# Substitutions in a minibinder against a putative quinol monooxygenase

The binder covered an alanine-rich helical stretch of the target, flanked by glutamates and bordered by a loop carrying a phenylalanine and a proline. A tryptophan on the helix and an arginine on a nearby strand also lay at the site. The target was a putative quinol monooxygenase from Actinomycetes, possibly a single domain of it, and the binder was a helical protein of 88 residues.

Target sequence: MLTAILDLSLRPDDLEASLATLREILVDTRAFPGCAGVEVLVDTTDPTHVVVFERWDSDEADAAYRAWRAGEGASGLGDLLAAPPTLTRFHTVD

Starting binder sequence: DELEKKYKRLKKGMEEGLEELKKELEKKGDPKKASEIVELIKSFLEYLKNMKKALDAVLKVFEKKKKEEGAIGAIEWMIDILTNSAFQ

A model of the two together, with the target as the first chain:
């Protein structure tokens, strides 16, 4: 089980539209083989700060998904962002 | 059948890049890292073997990278994805 934490800084121009677009992007994420769930979190003190919590069955499932997004699955996520995103991956210990 | 053809095509391309990268790592005196990437790629290929959507996705992007950056560039990119490197 791998947890991927995607830390986003959204452009402040139109946050509702950005969140709607992000939700659309994540439909395909949730449907990709080996995805065990996705949560979208908004910072209570900064509405432009959004964290996407992704659960993957394996390192391989996560890697295949990232490969797909690098090719035909390109989502345009970068167009929503004020800064480059960060992705941190964790293995579940317990 | 079509799944098996795609798998063999990806496997061949990854083995080509892997062979080139192994030679570089052995020249730099890092045979442990060479062994680790061989096992990493083998494990990934085994995962993809029966996963139609994942295999198709990886094959398409790997071949694009190979065309743009050569076999070693493509395998380096794949290793970066597998080892939790930053987005490129």
């Amino acid at each position: 089980m791998l947890t991927a934490i995607l830390d986003l800084s959204l452009r402040p121009d139109d946050l509702e539209a950005s969140l709607a677009t992000l939700r659309e992007i994540l439909v395909d994420t949730r449907a990709f083989p080996g995805c065990a769930g996705v949560e979208v979190l908004v910072d209570t003190t900064d509405p432009t700060h959004v964290v996407v919590f992704e659960r993957w069955d394996s390192d391989e499932a996560d890697a295949a998904y990232r490969a797909w997004r690098a090719g035909e699955g390109a989502s345009g996520l970068g167009d929503l962002l004020a800064a480059p995103p960060t992705l941190t991956r964790f293995h579940t210990v317990d | 059948d079509e799944l098996e053809k795609k798998y063999k095509r990806l496997k061949k391309g990854m083995e080509e890049g892997l062979e080139e990268l192994k030679k570089e790592l052995e020249k730099k005196g890092d045979p442990k890292k060479a062994s680790e990437i061989v096992e990493l790629i083998k494990s990934f290929l085994e995962y993809l073997k029966n996963m139609k959507k994942a295999l198709d996705a990886v094959l398409k992007v790997f071949e694009k990278k190979k065309k743009e950056e050569g076999a070693i560039g493509a395998i380096e990119w794949m290793i970066d994805i597998l080892t939790n490197s930053a987005f490129q």

All structures and binding outcomes here were computational predictions, and none was measured. Each trial was built on the best design so far and ranked against it.

## Trial 1: Lys53→Arg

With Lys53→Arg, in the binder's third helix, the design ranked better. Arginine lay against the target's Phe32 and Pro33, as lysine had. Its flat guanidinium group may have suited those rings, although the unchanged contacts did not establish a reason. Arg53 was carried forward.

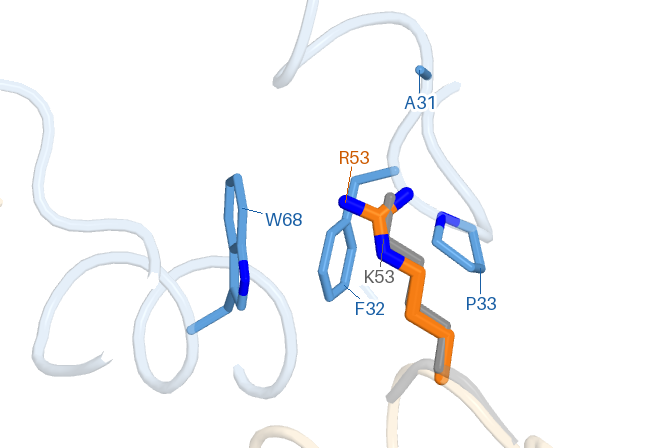
Lys53→Arg beside the target's Ala31, Phe32, Pro33 and Trp68, with the old side chain gray, the new one orange and target residues blue. These views use one predicted model apiece and draw its polar contacts as dashes; the text goes by what most predictions agree on, which may be fewer bonds.

## Trial 2: Met51→Gln

Met51→Gln, in the loop before the binder's third helix, also ranked better. Methionine had only grazed the target's Pro33, whereas glutamine rested against it. A polar amide may have suited this edge position, covering the proline while still facing water. The binder's Ile81 lost a contact with the target's Ala67, but Gln51 joined Arg53 in the best design so far.

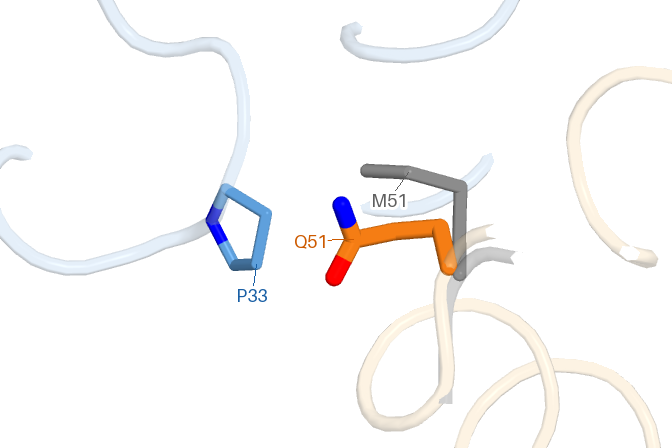
Met51→Gln next to the target's Pro33.

## Trial 3: Tyr47→Trp

The design carrying Tyr47→Trp, in the binder's second helix, ranked far worse. Tryptophan kept tyrosine's contacts with the target's Glu60 and Ala61 and reached Ala64, while the binder's Ala54 met the target's Phe32. However, the binder's Gln51 left Pro33, and its Ile81 lost a backbone hydrogen bond to the target's Arg89. The larger ring seemed to unsettle other parts of the interface.

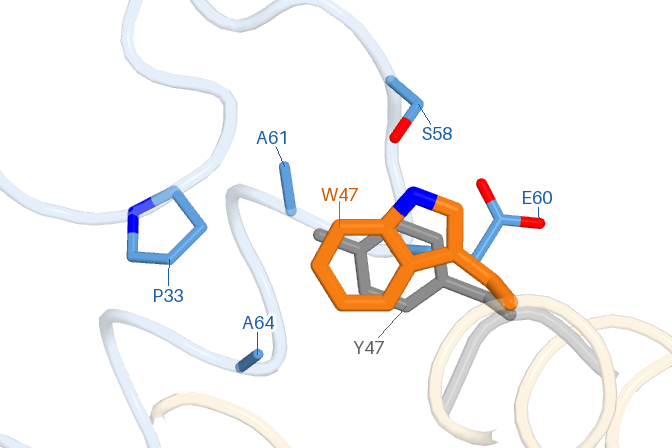
Tyr47→Trp with the target's Pro33, Ser58, Glu60, Ala61 and Ala64.

## Trial 4: Val61→Trp

Val61→Trp, in the binder's third helix, ranked far worse. Valine had only brushed the target's Ala67, Ala70 and Gly71. Tryptophan pressed against both alanines, but the binder's Trp77 lost its own contact with Ala67. The two large rings probably competed for the same shallow surface.

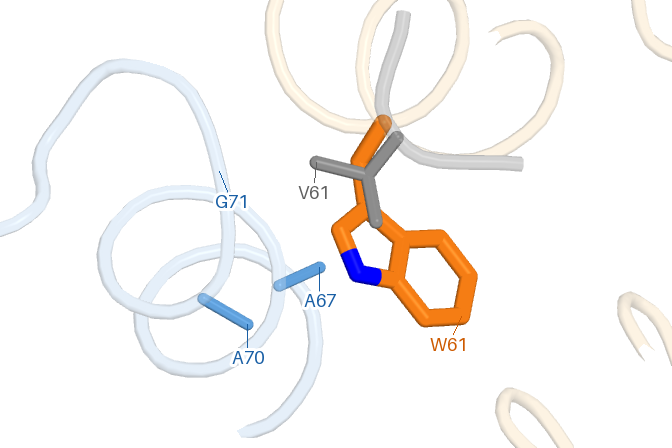
Val61→Trp near the target's Ala67, Ala70 and Gly71.

## Trial 5: Arg53→Asn + Leu82→Ile

Together, Arg53→Asn + Leu82→Ile ranked far worse, and no reliable binding arrangement was predicted. Arg53 had covered the target's Phe32 and Pro33, while Leu82, in the binder's fourth helix, had sat against the target's Ala63. Asparagine shortened one side chain and isoleucine moved the branch of the other toward the backbone. Either change, or both, could have been responsible.

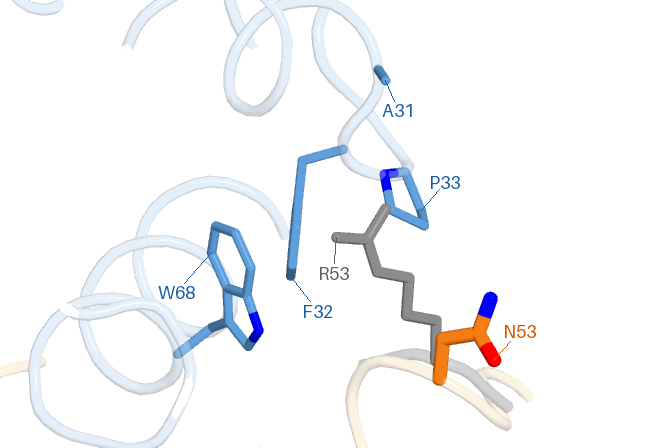
Arg53→Asn with the target's Ala31, Phe32, Pro33 and Trp68.

## Trial 6: Arg53→Met

Arg53→Met ranked worse. Methionine retained the contacts with the target's Phe32 and Pro33, as a flexible nonpolar chain might, but the binder's Gln51 came away from Pro33. Position 53 apparently influenced how its neighbour met the same target loop.

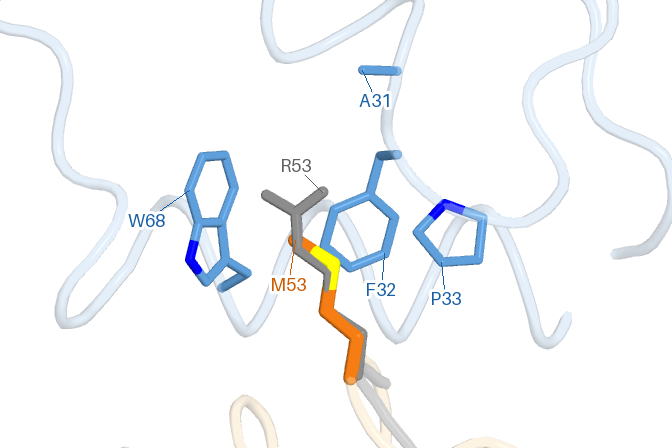
Arg53→Met beside the target's Ala31, Phe32, Pro33 and Trp68.

## Trial 7: Phe44→Leu + Ala57→Ser

The pair Phe44→Leu + Ala57→Ser ranked far worse and left the binder's placement uncertain. Phe44, in the binder's second helix, had spread across the target's Glu60, Ala63 and Ala64. Ala57, in its third helix, had touched the target's Trp68. One substitution removed a flat ring and the other added polarity at a nonpolar contact, and this trial could not separate their effects.

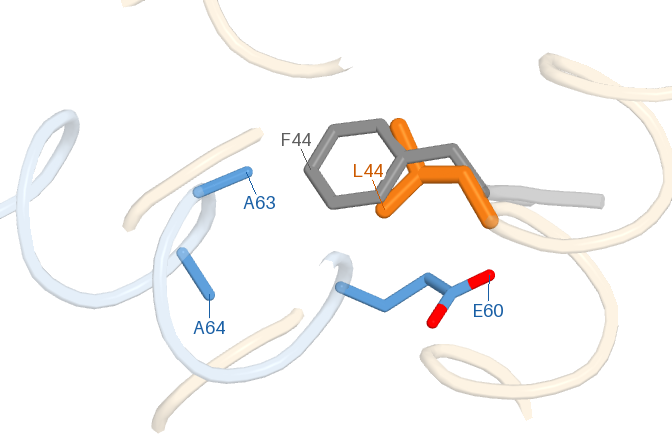
Phe44→Leu facing the target's Glu60, Ala63 and Ala64.

## Trial 8: Tyr47→Phe

Tyr47→Phe removed only a hydroxyl group, yet ranked far worse. The ring still lay on the target's Glu60 and Ala61, but the binder's Gln51 lost Pro33. The hydroxyl may have helped seat the ring in partly polar surroundings. Tyr47 had shown no hydrogen bond to the target, however, so the contacts did not explain the size of the drop.

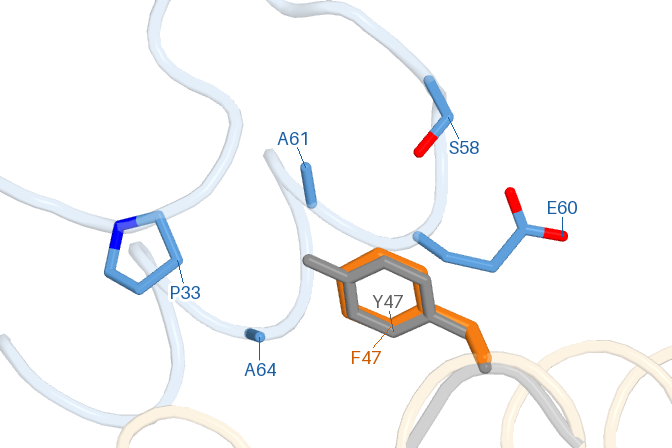
Tyr47→Phe with the target's Pro33, Ser58, Glu60, Ala61 and Ala64.

## Trial 9: Phe44→Tyr

Adding a hydroxyl through Phe44→Tyr ranked far worse as well. Tyrosine stayed on the target's Glu60 and Ala63, but exchanged packing on Ala64 for a hydrogen bond to that residue's backbone. The binder's Asp56 also came close to the target's Glu72, bringing negative charges together. The new bond probably could not repay the lost packing, the repulsion and the cost of taking a hydroxyl out of water.

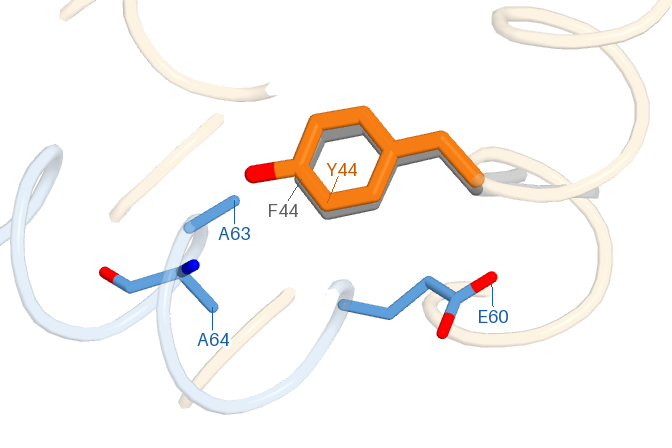
Phe44→Tyr facing the target's Glu60, Ala63 and Ala64.

## Trial 10: Arg53→Tyr

With Arg53→Tyr, the design ranked worse. Tyrosine kept the contacts with the target's Phe32 and Pro33 and added a hydrogen bond to the target's Trp68. As with methionine, though, the binder's Gln51 lost Pro33, which may have outweighed the new bond.

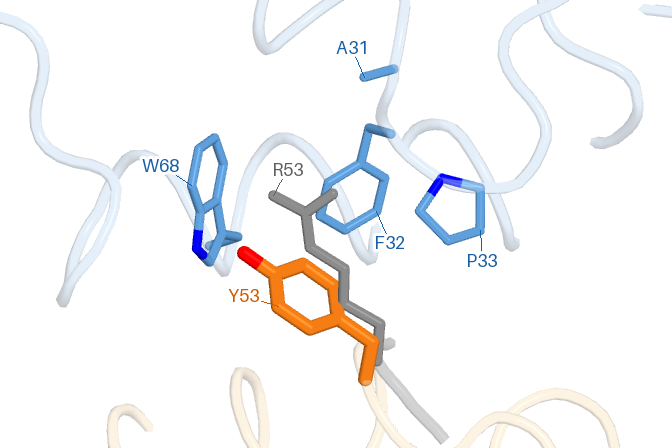
Arg53→Tyr beside the target's Ala31, Phe32, Pro33 and Trp68.

## Trial 11: Ser43→Ala + Arg53→Tyr

Ser43→Ala + Arg53→Tyr ranked worse. Ser43, in the binder's second helix, had hydrogen-bonded to the target's Glu60, which alanine only skimmed. Tyr53 again covered Phe32 and Pro33, now without the bond to Trp68. The binder's Gln51 lost Pro33, while its Val61 settled against the target's Ala67. Since Arg53→Tyr had ranked worse alone, the value of the serine's hydrogen bond remained unclear.

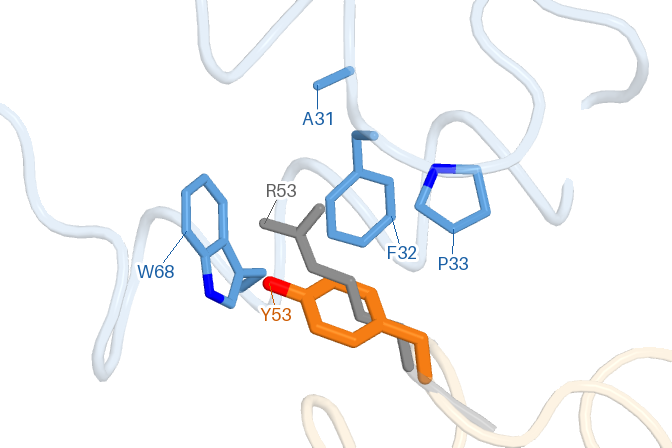
Arg53→Tyr, one of this trial's substitutions, with the target's Ala31, Phe32, Pro33 and Trp68.

## Trial 12: Phe44→His + Tyr47→Glu

The combination Phe44→His + Tyr47→Glu ranked far worse, with no dependable model of the complex. The original rings had together covered the target's Glu60, Ala61, Ala63 and Ala64. Histidine offered a smaller, more polar surface, and glutamate would have placed a negative charge near Glu60. Both were plausible liabilities, but neither was tested alone.

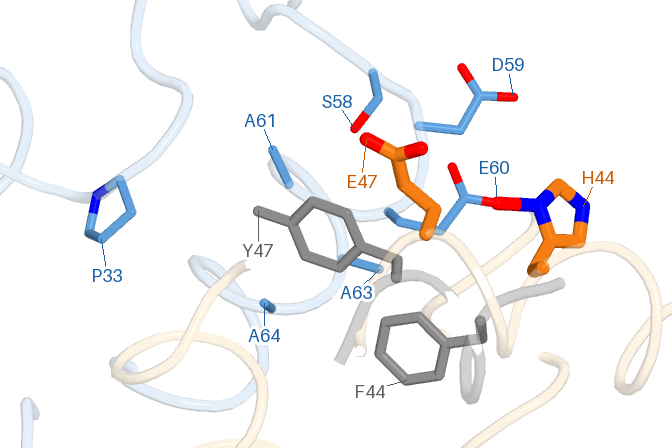
Phe44→His + Tyr47→Glu with the target's Pro33, Ser58, Asp59, Glu60, Ala61, Ala63 and Ala64.

## Trial 13: Tyr47→Lys

Tyr47→Lys ranked far worse and likewise gave no trustworthy placement. A positive charge might in principle have paired with the target's Glu60, but lysine lacked the flat face that tyrosine had laid on Glu60 and Ala61. Taken with tryptophan and phenylalanine, this suggested that both tyrosine's ring shape and its hydroxyl mattered.

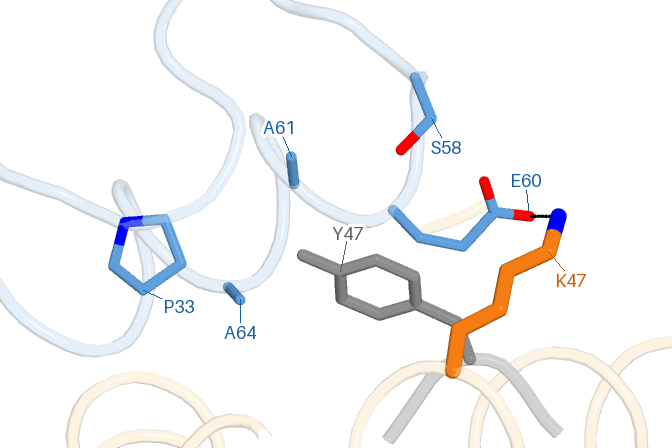
Tyr47→Lys with the target's Pro33, Ser58, Glu60, Ala61 and Ala64.

## Trial 14: Arg53→Val

Arg53→Val ranked about the same, so arginine stayed. The short valine gave up the target's Phe32 but kept Pro33, and the binder's Val61 gained a contact with the target's Ala67. Neither a positive charge nor a long side chain therefore seemed essential at position 53. Unlike methionine and tyrosine, valine left the binder's Gln51 on Pro33, which may explain why it fared better than they did.

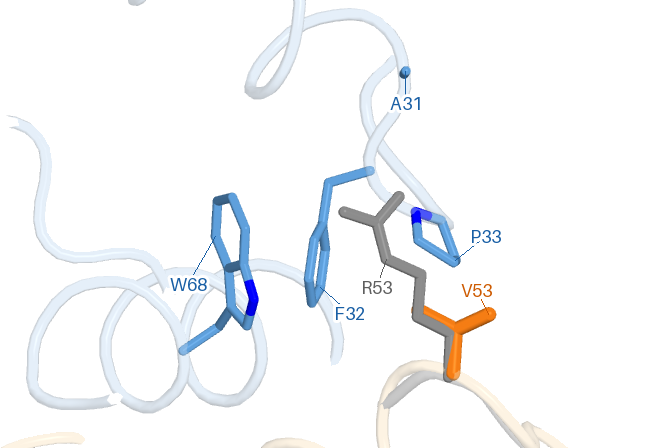
Arg53→Val beside the target's Ala31, Phe32, Pro33 and Trp68.

## Trial 15: Lys8→Glu + Ala54→Ser

Lys8→Glu + Ala54→Ser ranked better and became the best design so far. Position 8, in the binder's first helix, had no consistent contact with the target before or after its charge was reversed. In the third helix, Ala54 had lightly touched the target's Phe32 and Ala64, and serine did the same while also grazing Pro33. These faint contacts did not explain the gain, and neither substitution could be credited alone.

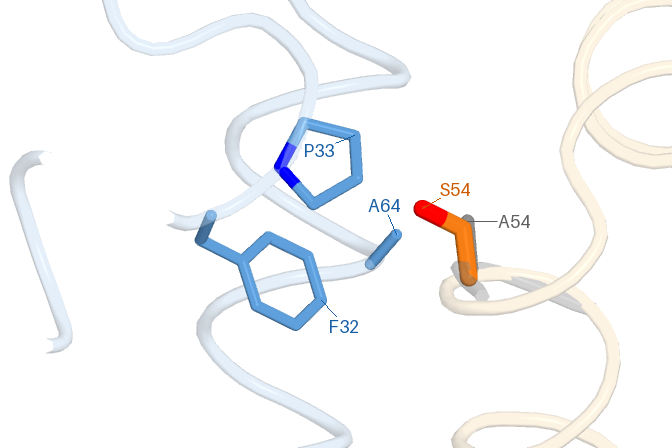
Ala54→Ser near the target's Phe32, Pro33 and Ala64.

## Trial 16: Leu82→Pro

The design with Leu82→Pro ranked worse. Leucine had rested on the target's Ala63, whereas proline made no lasting contact, and the binder shifted on the target. Proline lacks leucine's reach and cannot donate a backbone hydrogen bond, so it may also have distorted the binder's fourth helix.

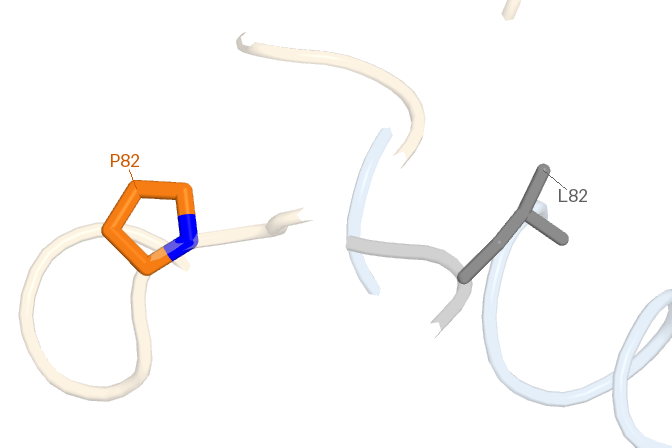
Leu82→Pro, with the old binder superimposed on the new pose and no target residue near enough to be drawn.

## Trial 17: Ala57→Ser

On its own, Ala57→Ser ranked far worse. Serine still touched the target's Trp68, so no lost contact accounted for the result. A hydroxyl against the aromatic ring was probably less favorable than alanine's methyl group, and serine also supports a helix less well. This substitution might have been enough to explain the poor ranking in trial 7, leaving the effect of Phe44→Leu unknown.

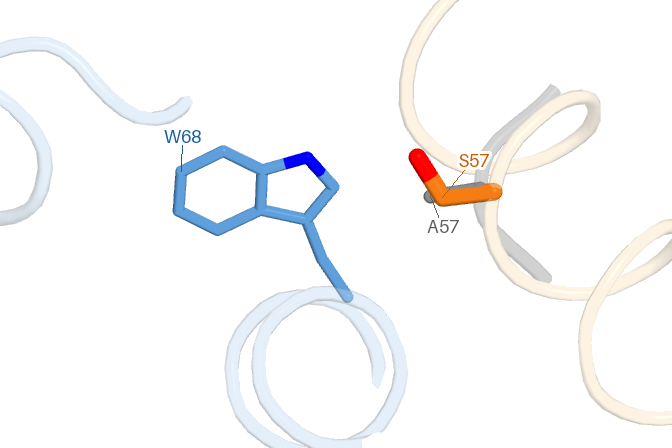
Ala57→Ser against the target's Trp68.

## The final design

The best design overall came from trial 15 and carried Lys8→Glu + Met51→Gln + Lys53→Arg + Ala54→Ser. It ranked far better than the start, and its interface was predicted with confidence.

Final binder sequence: DELEKKYERLKKGMEEGLEELKKELEKKGDPKKASEIVELIKSFLEYLKNQKRSLDAVLKVFEKKKKEEGAIGAIEWMIDILTNSAFQ

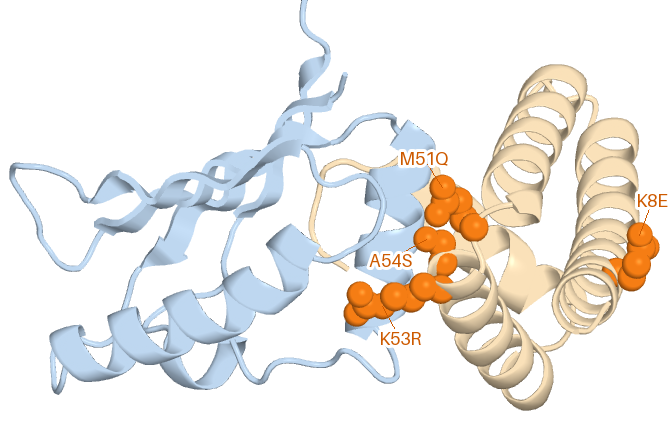
The whole final complex, with the target pale blue, the binder pale orange and side chains that differ from the start as orange spheres.

## What this target wants from a binder

The predictions favored a close fit over the target's helix. The binder's Phe44 supplied a nonpolar ring for Glu60, Ala63 and Ala64, and its Tyr47 a hydroxyl-bearing ring for Glu60 and Ala61. Even close aromatic relatives ranked far worse at both positions. Against the target's Trp68, small, nonpolar Ala57 was preferred to serine.

At the target's Phe32 and Pro33, the predictions favored glutamine at binder position 51 and arginine at 53, with valine a comparable alternative to arginine. Ser54 and Glu8 were supported only as a pair.

The binder's Val58, Trp77, Ile81 and Leu82 completed the nonpolar cover over the target's Ala63, Ala64 and Ala67. Polar links ran from the binder's Ser43 to Glu60, from its Lys60 to Glu72 as a salt bridge, and from its Ile81 to Arg89 as a backbone hydrogen bond. Of these binder residues, only Leu82 was changed alone, so the other roles rested on the modelled structure.

The predictions argued against tryptophan at binder positions 47 and 61, lysine at 47, an added hydroxyl at 44 or 57, methionine or tyrosine at 53, and proline at 82. Extra packing or a new hydrogen bond repeatedly ranked worse when it came at the expense of an existing contact.